Engineer: FliJ, a flagellar protein from Planctomycetales, offers a long helical surface where nonpolar patches lie among glutamates, arginines and glutamines. How can a minibinder cover those patches while accommodating the charges?

The target is: MARFQFRLATLRRLREQHRDELRGRLAEAYEAEQVLQRQRDGLQQEAESLRGMQQQMVAVASPNVNQLLEAQRYGLVLQGRNVVLAEQLRQVAAEVERRRQAVVEADRQVRALDKLAERQHAEFLREQQRIDHRLMDEIAGQRQGAIEP

The starting binder is: MSLKSILRTILESLEEFDRSYDAFERWAERRADSDDPDSSDFAREILRLARENRRALRRSERQVRAMLR

Backbone model:
Amino acid sequence: MARFQFRLATLRRLREQHRDELRGRLAEAYEAEQVLQRQRDGLQQEAESLRGMQQQMVAVASPNVNQLLEAQRYGLVLQGRNVVLAEQLRQVAAEVERRRQAVVEADRQVRALDKLAERQHAEFLREQQRIDHRLMDEIAGQRQGAIEP
Amino acid sequence: MSLKSILRTILESLEEFDRSYDAFERWAERRADSDDPDSSDFAREILRLARENRRALRRSERQVRAMLR
Repeated sequence: MARFQFRLATLRRLREQHRDELRGRLAEAYEAEQVLQRQRDGLQQEAESLRGMQQQMVAVASPNVNQLLEAQRYGLVLQGRNVVLAEQLRQVAAEVERRRQAVVEADRQVRALDKLAERQHAEFLREQQRIDHRLMDEIAGQRQGAIEP
Repeated sequence: MSLKSILRTILESLEEFDRSYDAFERWAERRADSDDPDSSDFAREILRLARENRRALRRSERQVRAMLR
């Protein structure tokens, strides 16, 4: 029984390796994105706590103006950090999308070879059936000829 | 722009954020020492949160430095 061998198996393996390399590079970009997301979330918590503190500071009978001014100054620092983080998140998101698209293209190339291998395998099986069917017809014709006389 | 270039910019920002915590912690410590119990309790809560976030910031700094090696 002949065994099916896909002629482009080496190319398929190389494309799979390339796809896996690109997946690794995508994971690096996601890691950077996660760092920034955690920093943004912490900044958000800090800003909410500061806002609550400022509300309490103005609710007393004699608010401390100097402490209010210092809290407002820190609020501006947090706003500045938010601007920086937002820009860095945009830059990393663009890099993530670029690397994601590279993975999609590499995966498409692997799937194209998978589809070609499936076609070639089906053609191989059909040819084996033709060979077997021709042999059975040849055997049946020899037997039929011996009977008919 | 390479991911390593982006990571270097991120690290610089994290280092600047860390330095800015020095002034905020001093401010919050002064408020935590105030005579008003409600104000000092709230300031202690904010100081606790800021210190927790500063530790998380320093973990992120170490992670980014490791990614740059």

Analyst: It lays two helices along that surface. All structures and outcomes here are computed, and none has experimental confirmation. Swaps are always in the binder, and the residues they touch are the target's. Each design is compared with the parent, the best so far.

Engineer: What about A43E/L49H/M67Y? Ala43 and Leu49 only graze the target, while Met67 rests on Glu31 and Ala32.

Analyst: A large predicted loss. No reliable pose emerges, so the cause cannot be traced.

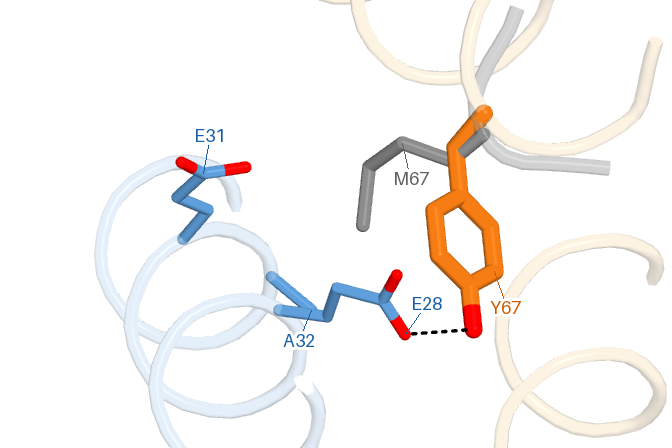
M67Y beside target Glu28, Glu31 and Ala32, with the old side chain gray, the new orange and target residues blue. Here and below, any dashes link polar atoms that lie close in one sampled model; the text goes by what most predictions agree on, which may be fewer bonds.

Engineer: And F17Y/M67R? Met67 changes again, along with Phe17, which lies against Arg81, Val84 and Leu85.

Analyst: It is strongly disfavored by the calculation, again without a dependable pose. A hydroxyl may suit that partly nonpolar patch poorly, but either swap could be responsible.

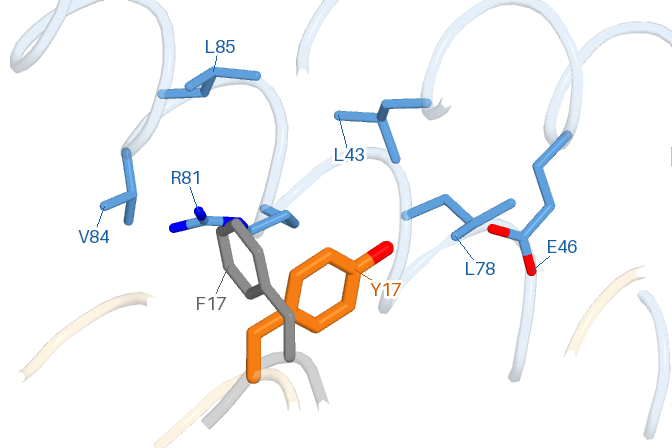
F17Y near target Arg81, Val84 and Leu85.

Engineer: L3F/N53Q? Leu3, on the first helix, touches Glu28, Ala29, Glu95 and Arg99; Asn53, on the second, touches Gly42.

Analyst: Predicted binding is improved, making this the parent. Phe3 adds Ala32 and Gln53 reaches Glu46. Both larger side chains plausibly cover more surface, though their contributions are inseparable.

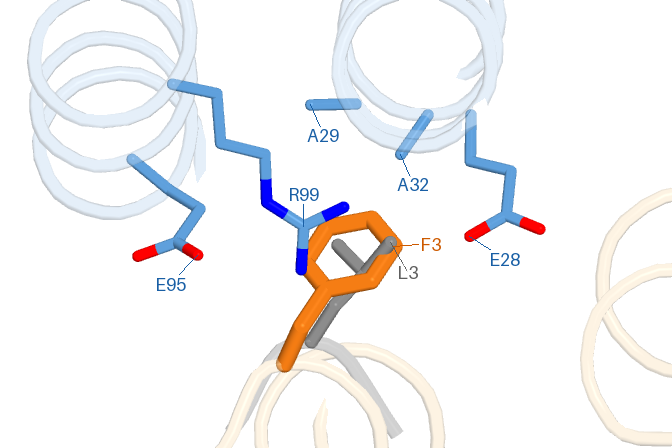
L3F among target Glu28, Ala29, Ala32, Glu95 and Arg99.

Engineer: F17A/Y21D/F24N replaces Phe17 on its patch, Tyr21, hydrogen-bonded to Glu46 and Arg81, and Phe24, against Tyr74.

Analyst: That is computed to be unfavorable. Ala17 loses Val84 and Leu85, and Asp21 pairs with Arg81 but sits near the like-charged Glu46. Asn24's hydrogen bond to Arg73 apparently cannot compensate.

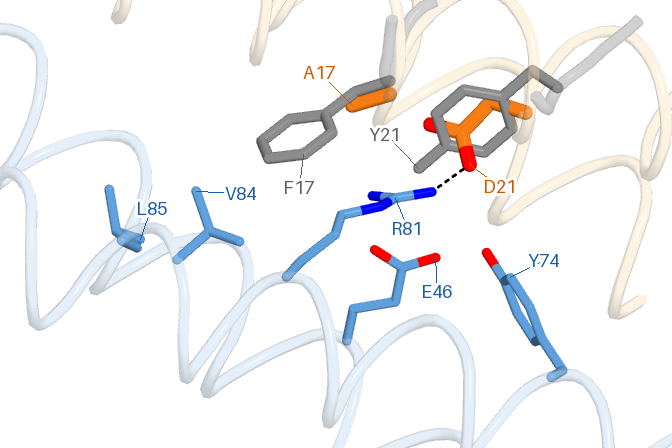
Y21D and F17A near target Glu46, Arg81, Val84 and Leu85.

Engineer: R31N/A50K? Arg31 now just brushes Glu70, and Ala50 brushes Glu46 and Tyr74.

Analyst: Predicted binding is essentially unchanged, and the parent stays. Asn31 has no lasting contact and Lys50 only skims Tyr74, suggesting both positions are peripheral.

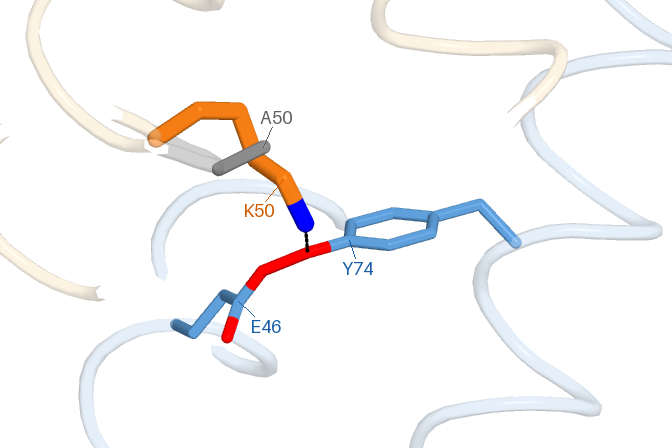
A50K near target Glu46 and Tyr74.

Engineer: R31L/Q63N changes Arg31 again, plus Gln63, which hydrogen-bonds to Glu31 and Arg38 and lies on Val35.

Analyst: Predicted binding is sharply reduced, and the pose shifts. Leu31 meets Gln67, but Asn63 loses both hydrogen bonds, probably because it is one carbon shorter.

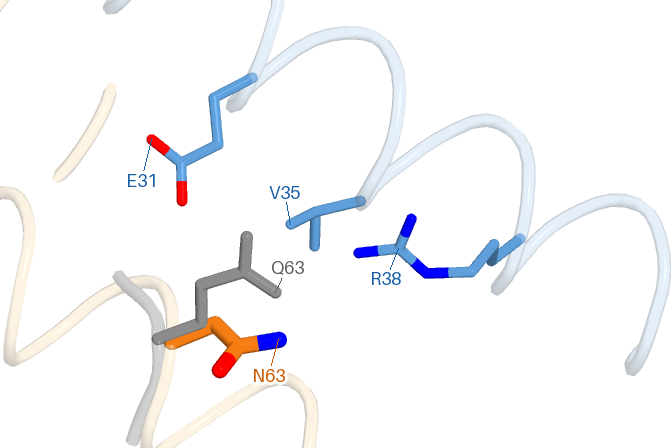
Q63N near target Glu31, Val35 and Arg38.

Engineer: I10L/Q63K? Besides Gln63, it replaces Ile10, which contacts Leu36 and Gln88.

Analyst: The calculation strongly disfavors it. Leu10 loses Gln88, while Lys63 retains its packing without either hydrogen bond. Both losses may matter.

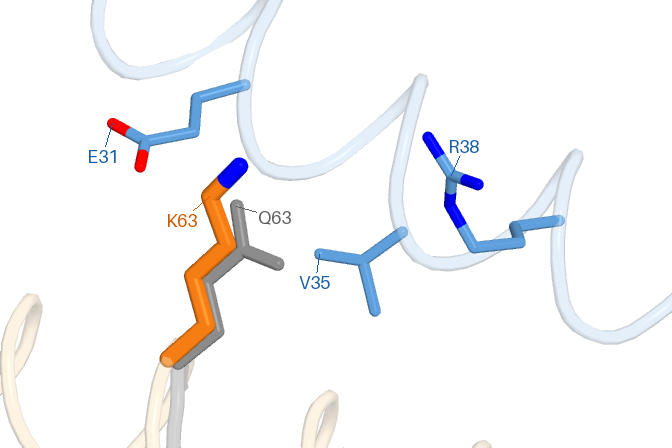
Q63K near target Glu31, Val35 and Arg38.

Engineer: In I6V/S60M, the old Ile6 grazes Val92 and Ser60 hydrogen-bonds to Gln39.

Analyst: This is predicted to impair binding greatly. Val6 remains marginal. Met60 spreads over Val35, Arg38 and Gln39 without the hydrogen bond, and the binder's Phe17 leaves Val84 and Leu85. The added bulk may unseat the first helix.

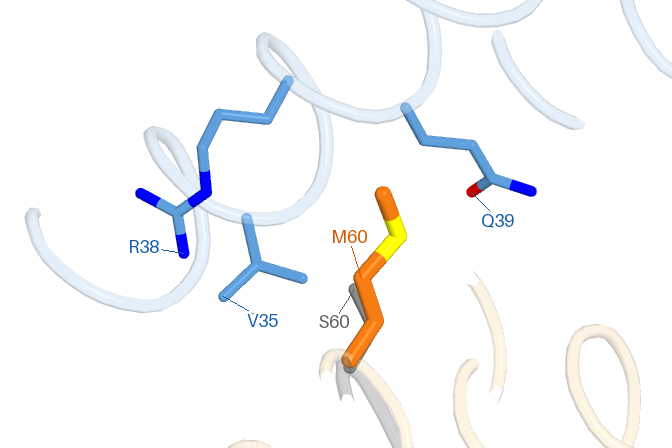
S60M near target Val35, Arg38 and Gln39.

Engineer: F17Y/S39P/Q63R? It revisits Phe17 and Gln63, and replaces Ser39, which hardly reaches Gln67.

Analyst: The predicted loss is large. Arg63 forms a salt bridge with Glu31, though close to Arg38. Tyr17 keeps only Arg81, and Pro39 holds no contact. Lost nonpolar packing or proline's backbone constraint could outweigh the bridge.

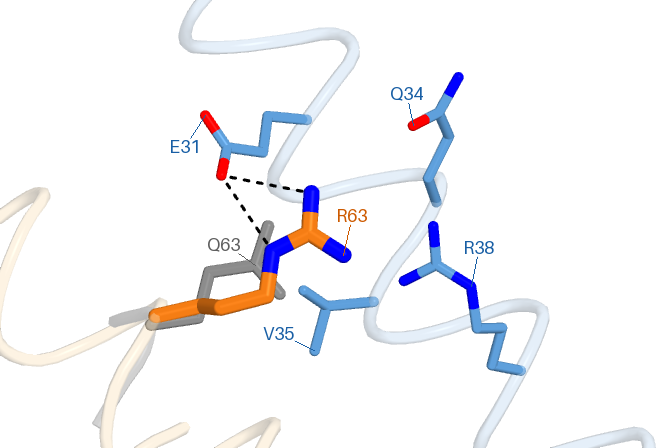
Q63R near target Glu31, Val35 and Arg38.

Engineer: L14A/E45M? Leu14 leans on Gln39, and Glu45 on Met53.

Analyst: It is computed to be very unfavorable. Met45 keeps Met53, but Ala14 loses its contact, and the binder's Ser20 loses its hydrogen bond to Arg81. Leucine may help seat that helix.

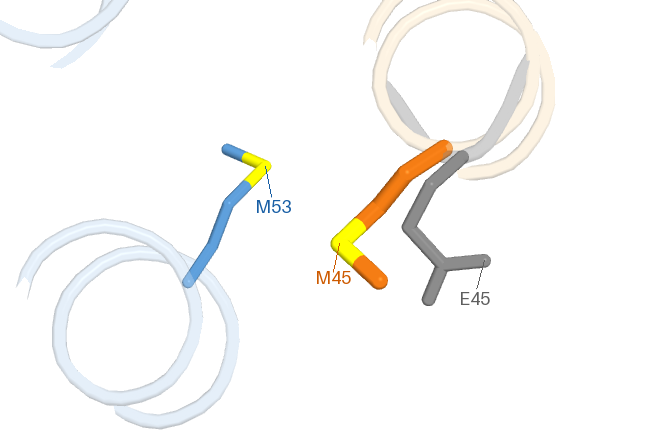
E45M beside target Met53.

Engineer: F24D/A56L? Phe24 lies against Tyr74, and Ala56 scarcely meets Gln39.

Analyst: A predicted gain, and the new parent. Asp24 still packs on Tyr74, hydrogen-bonds to it and forms a salt bridge with Arg81. Leu56 covers Gln39, with a backbone hydrogen bond too. Charge pairing and fuller packing could both contribute.

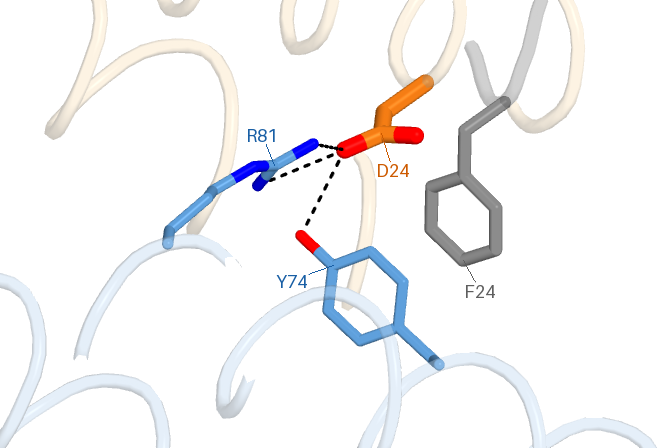
F24D near target Tyr74 and Arg81.

Engineer: I10H/D38L/F42Y? Ile10 touches Leu36, Asp38 skims Asn64 and Gln67, and Phe42 nestles among Leu50, Met53, Met57, Gln67, Glu70 and Ala71.

Analyst: Predicted binding is reduced. His10 hydrogen-bonds to Gln88 and Leu38 makes a backbone hydrogen bond with Gln67, but Tyr42 loses Leu50, Glu70 and Ala71. Its hydroxyl may fit this largely nonpolar pocket poorly.

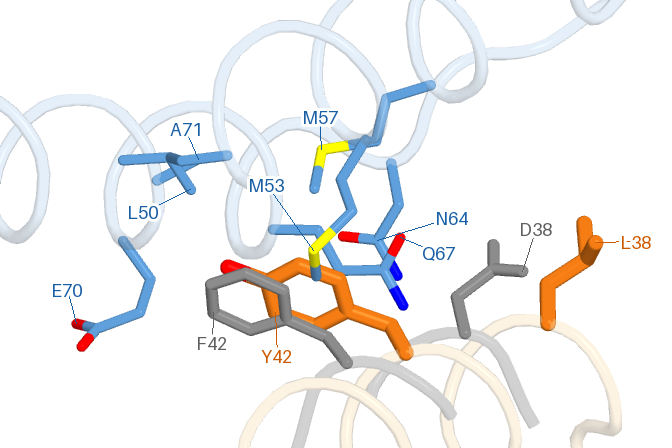
F42Y and D38L near target Leu50, Met53, Met57 and Gln67.

Engineer: I6M/Q63R/M67L? Ile6 grazes Val92, Gln63 contacts Val35 and Arg38, and Met67 covers Glu31 and Ala32.

Analyst: The calculation favors it, so it becomes the parent. Met6 reaches Gln91, Leu67 adds Glu28, and Arg63 bridges to Glu31 despite nearby Arg38. The binder's Asp24 switches from Arg81 to Arg73. Q63R also appeared in a large predicted loss, so its companions seem to matter.

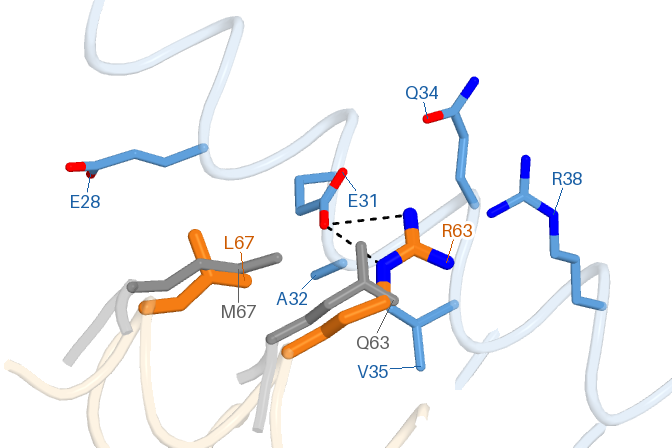
Q63R and M67L near target Glu28, Glu31, Ala32 and Arg38.

Engineer: F42I/I46W? Phe42 occupies its pocket, and Ile46 touches Met53 and Tyr74.

Analyst: The calculation is about neutral, so neither swap is kept. Ile42 gives up Glu70 and Ala71, and Trp46 picks them up, perhaps compensating for the smaller neighbor.

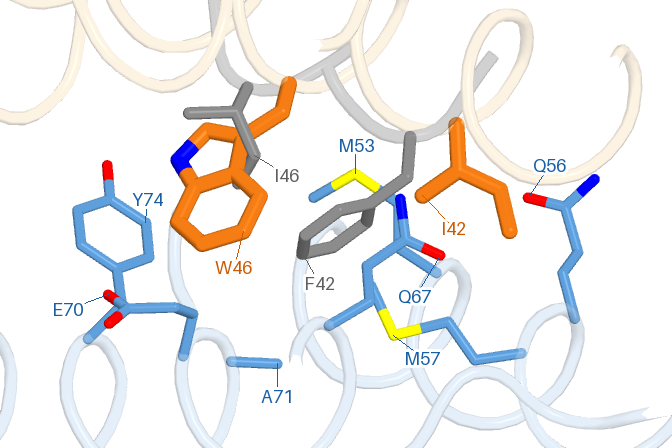
F42I and I46W near target Met57, Glu70, Ala71 and Tyr74.

Engineer: F3R/E45D? Phe3 covers Glu28, Ala29, Ala32 and Arg99, while Glu45 rests on Met53.

Analyst: Predicted binding is greatly reduced. Asp45 keeps Met53, but Arg3 trades the ring's packing for a salt bridge to Glu28, probably a poor exchange.

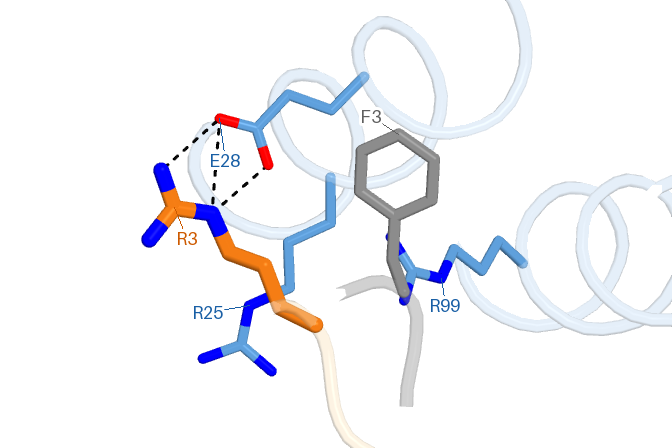
F3R near target Arg25, Glu28 and Arg99, with the old binder overlaid on the new pose.

Engineer: S60E/R63K? Ser60 hydrogen-bonds to Gln39, and Arg63 pairs with Glu31.

Analyst: A predicted loss. Glu60 pairs with Arg38 but abandons Gln39, and Lys63 loses Glu31 while staying near Arg38. The new bridge seems not to repay those losses.

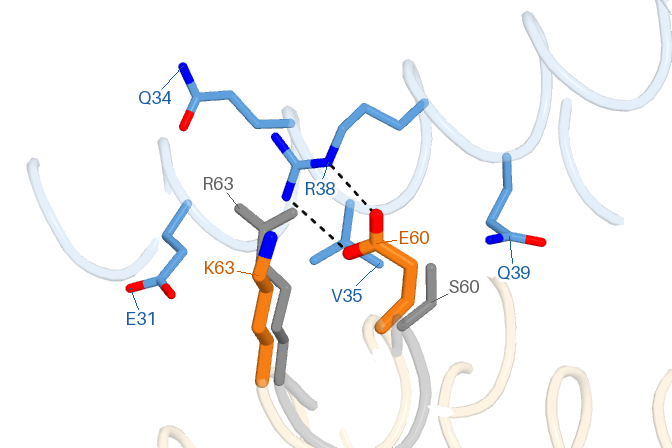
R63K and S60E near target Glu31, Arg38 and Gln39.

Engineer: F3Y/R59K? Phe3 sits on its alanine-lined patch, and Arg59 is near the like-charged Arg38.

Analyst: It is predicted to impair binding. Tyr3 hydrogen-bonds to Glu28's backbone and gains Glu95 but loses Ala32, while Lys59 has no stable contact. These changes offer no clear explanation.

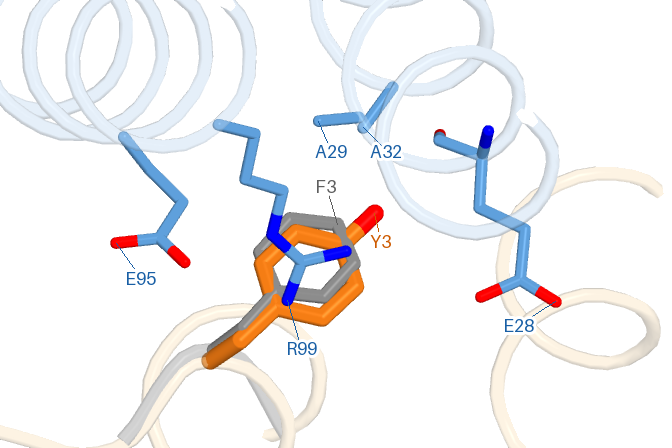
F3Y among target Glu28, Ala29, Ala32, Glu95 and Arg99.

Engineer: M6Y/R63E? Met6 packs against Gln91, and Arg63 lies between Glu31 and Arg38.

Analyst: This is disfavored by the calculation. Glu63 pairs with Arg38 instead of Glu31, Tyr6 only brushes Gln91, and the binder's Phe3 loses Ala32. Weaker packing may offset the relieved repulsion.

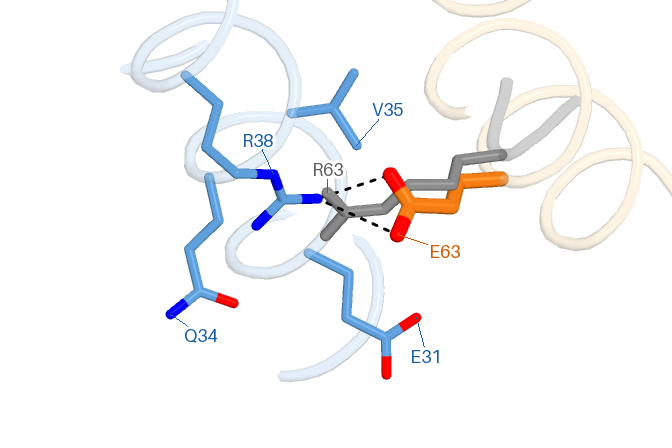
R63E near target Glu31, Val35 and Arg38.

Engineer: Which design is best overall?

Analyst: The one carrying L3F/I6M/F24D/N53Q/A56L/Q63R/M67L, with a confidently modelled interface and a large predicted gain over the start.

Its sequence is: MSFKSMLRTILESLEEFDRSYDADERWAERRADSDDPDSSDFAREILRLAREQRRLLRRSERRVRALLR

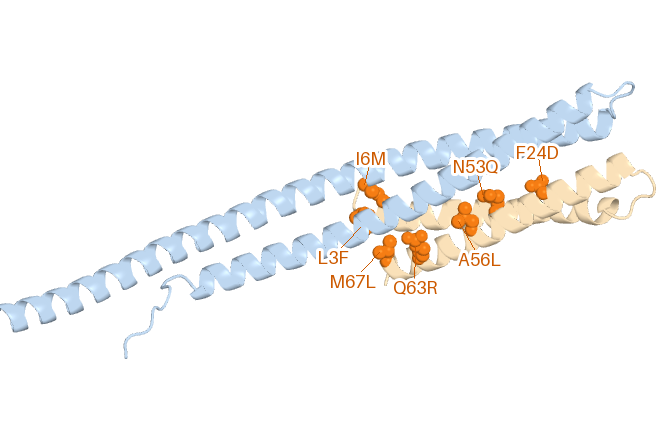
The final complex, target pale blue and binder pale orange, with side chains that differ from the start as orange spheres.

Engineer: So what does this target want?

Analyst: The predictions favor nonpolar coverage along both helices, although no swap is isolated. That means phenylalanine at binder position 3 for the target's Ala29 and Ala32, and at 17 for Val84 and Leu85. Position 42 suits phenylalanine too, though isoleucine with tryptophan at 46 does about as well. Aliphatic side chains suit binder positions 6, 10, 14, 56 and 67.

Between these, the predictions favor polar groups with the reach to meet a partner: binder Tyr21 at Glu46 and Arg81, Asp24 by Arg73 or Arg81, Gln53 at Gly42 and Glu46, Ser60 at Gln39, and Arg63 at Glu31. They argue against tyrosine in place of those phenylalanines, shrinking 14 or 17, enlarging 60, and giving up broad packing for a salt bridge.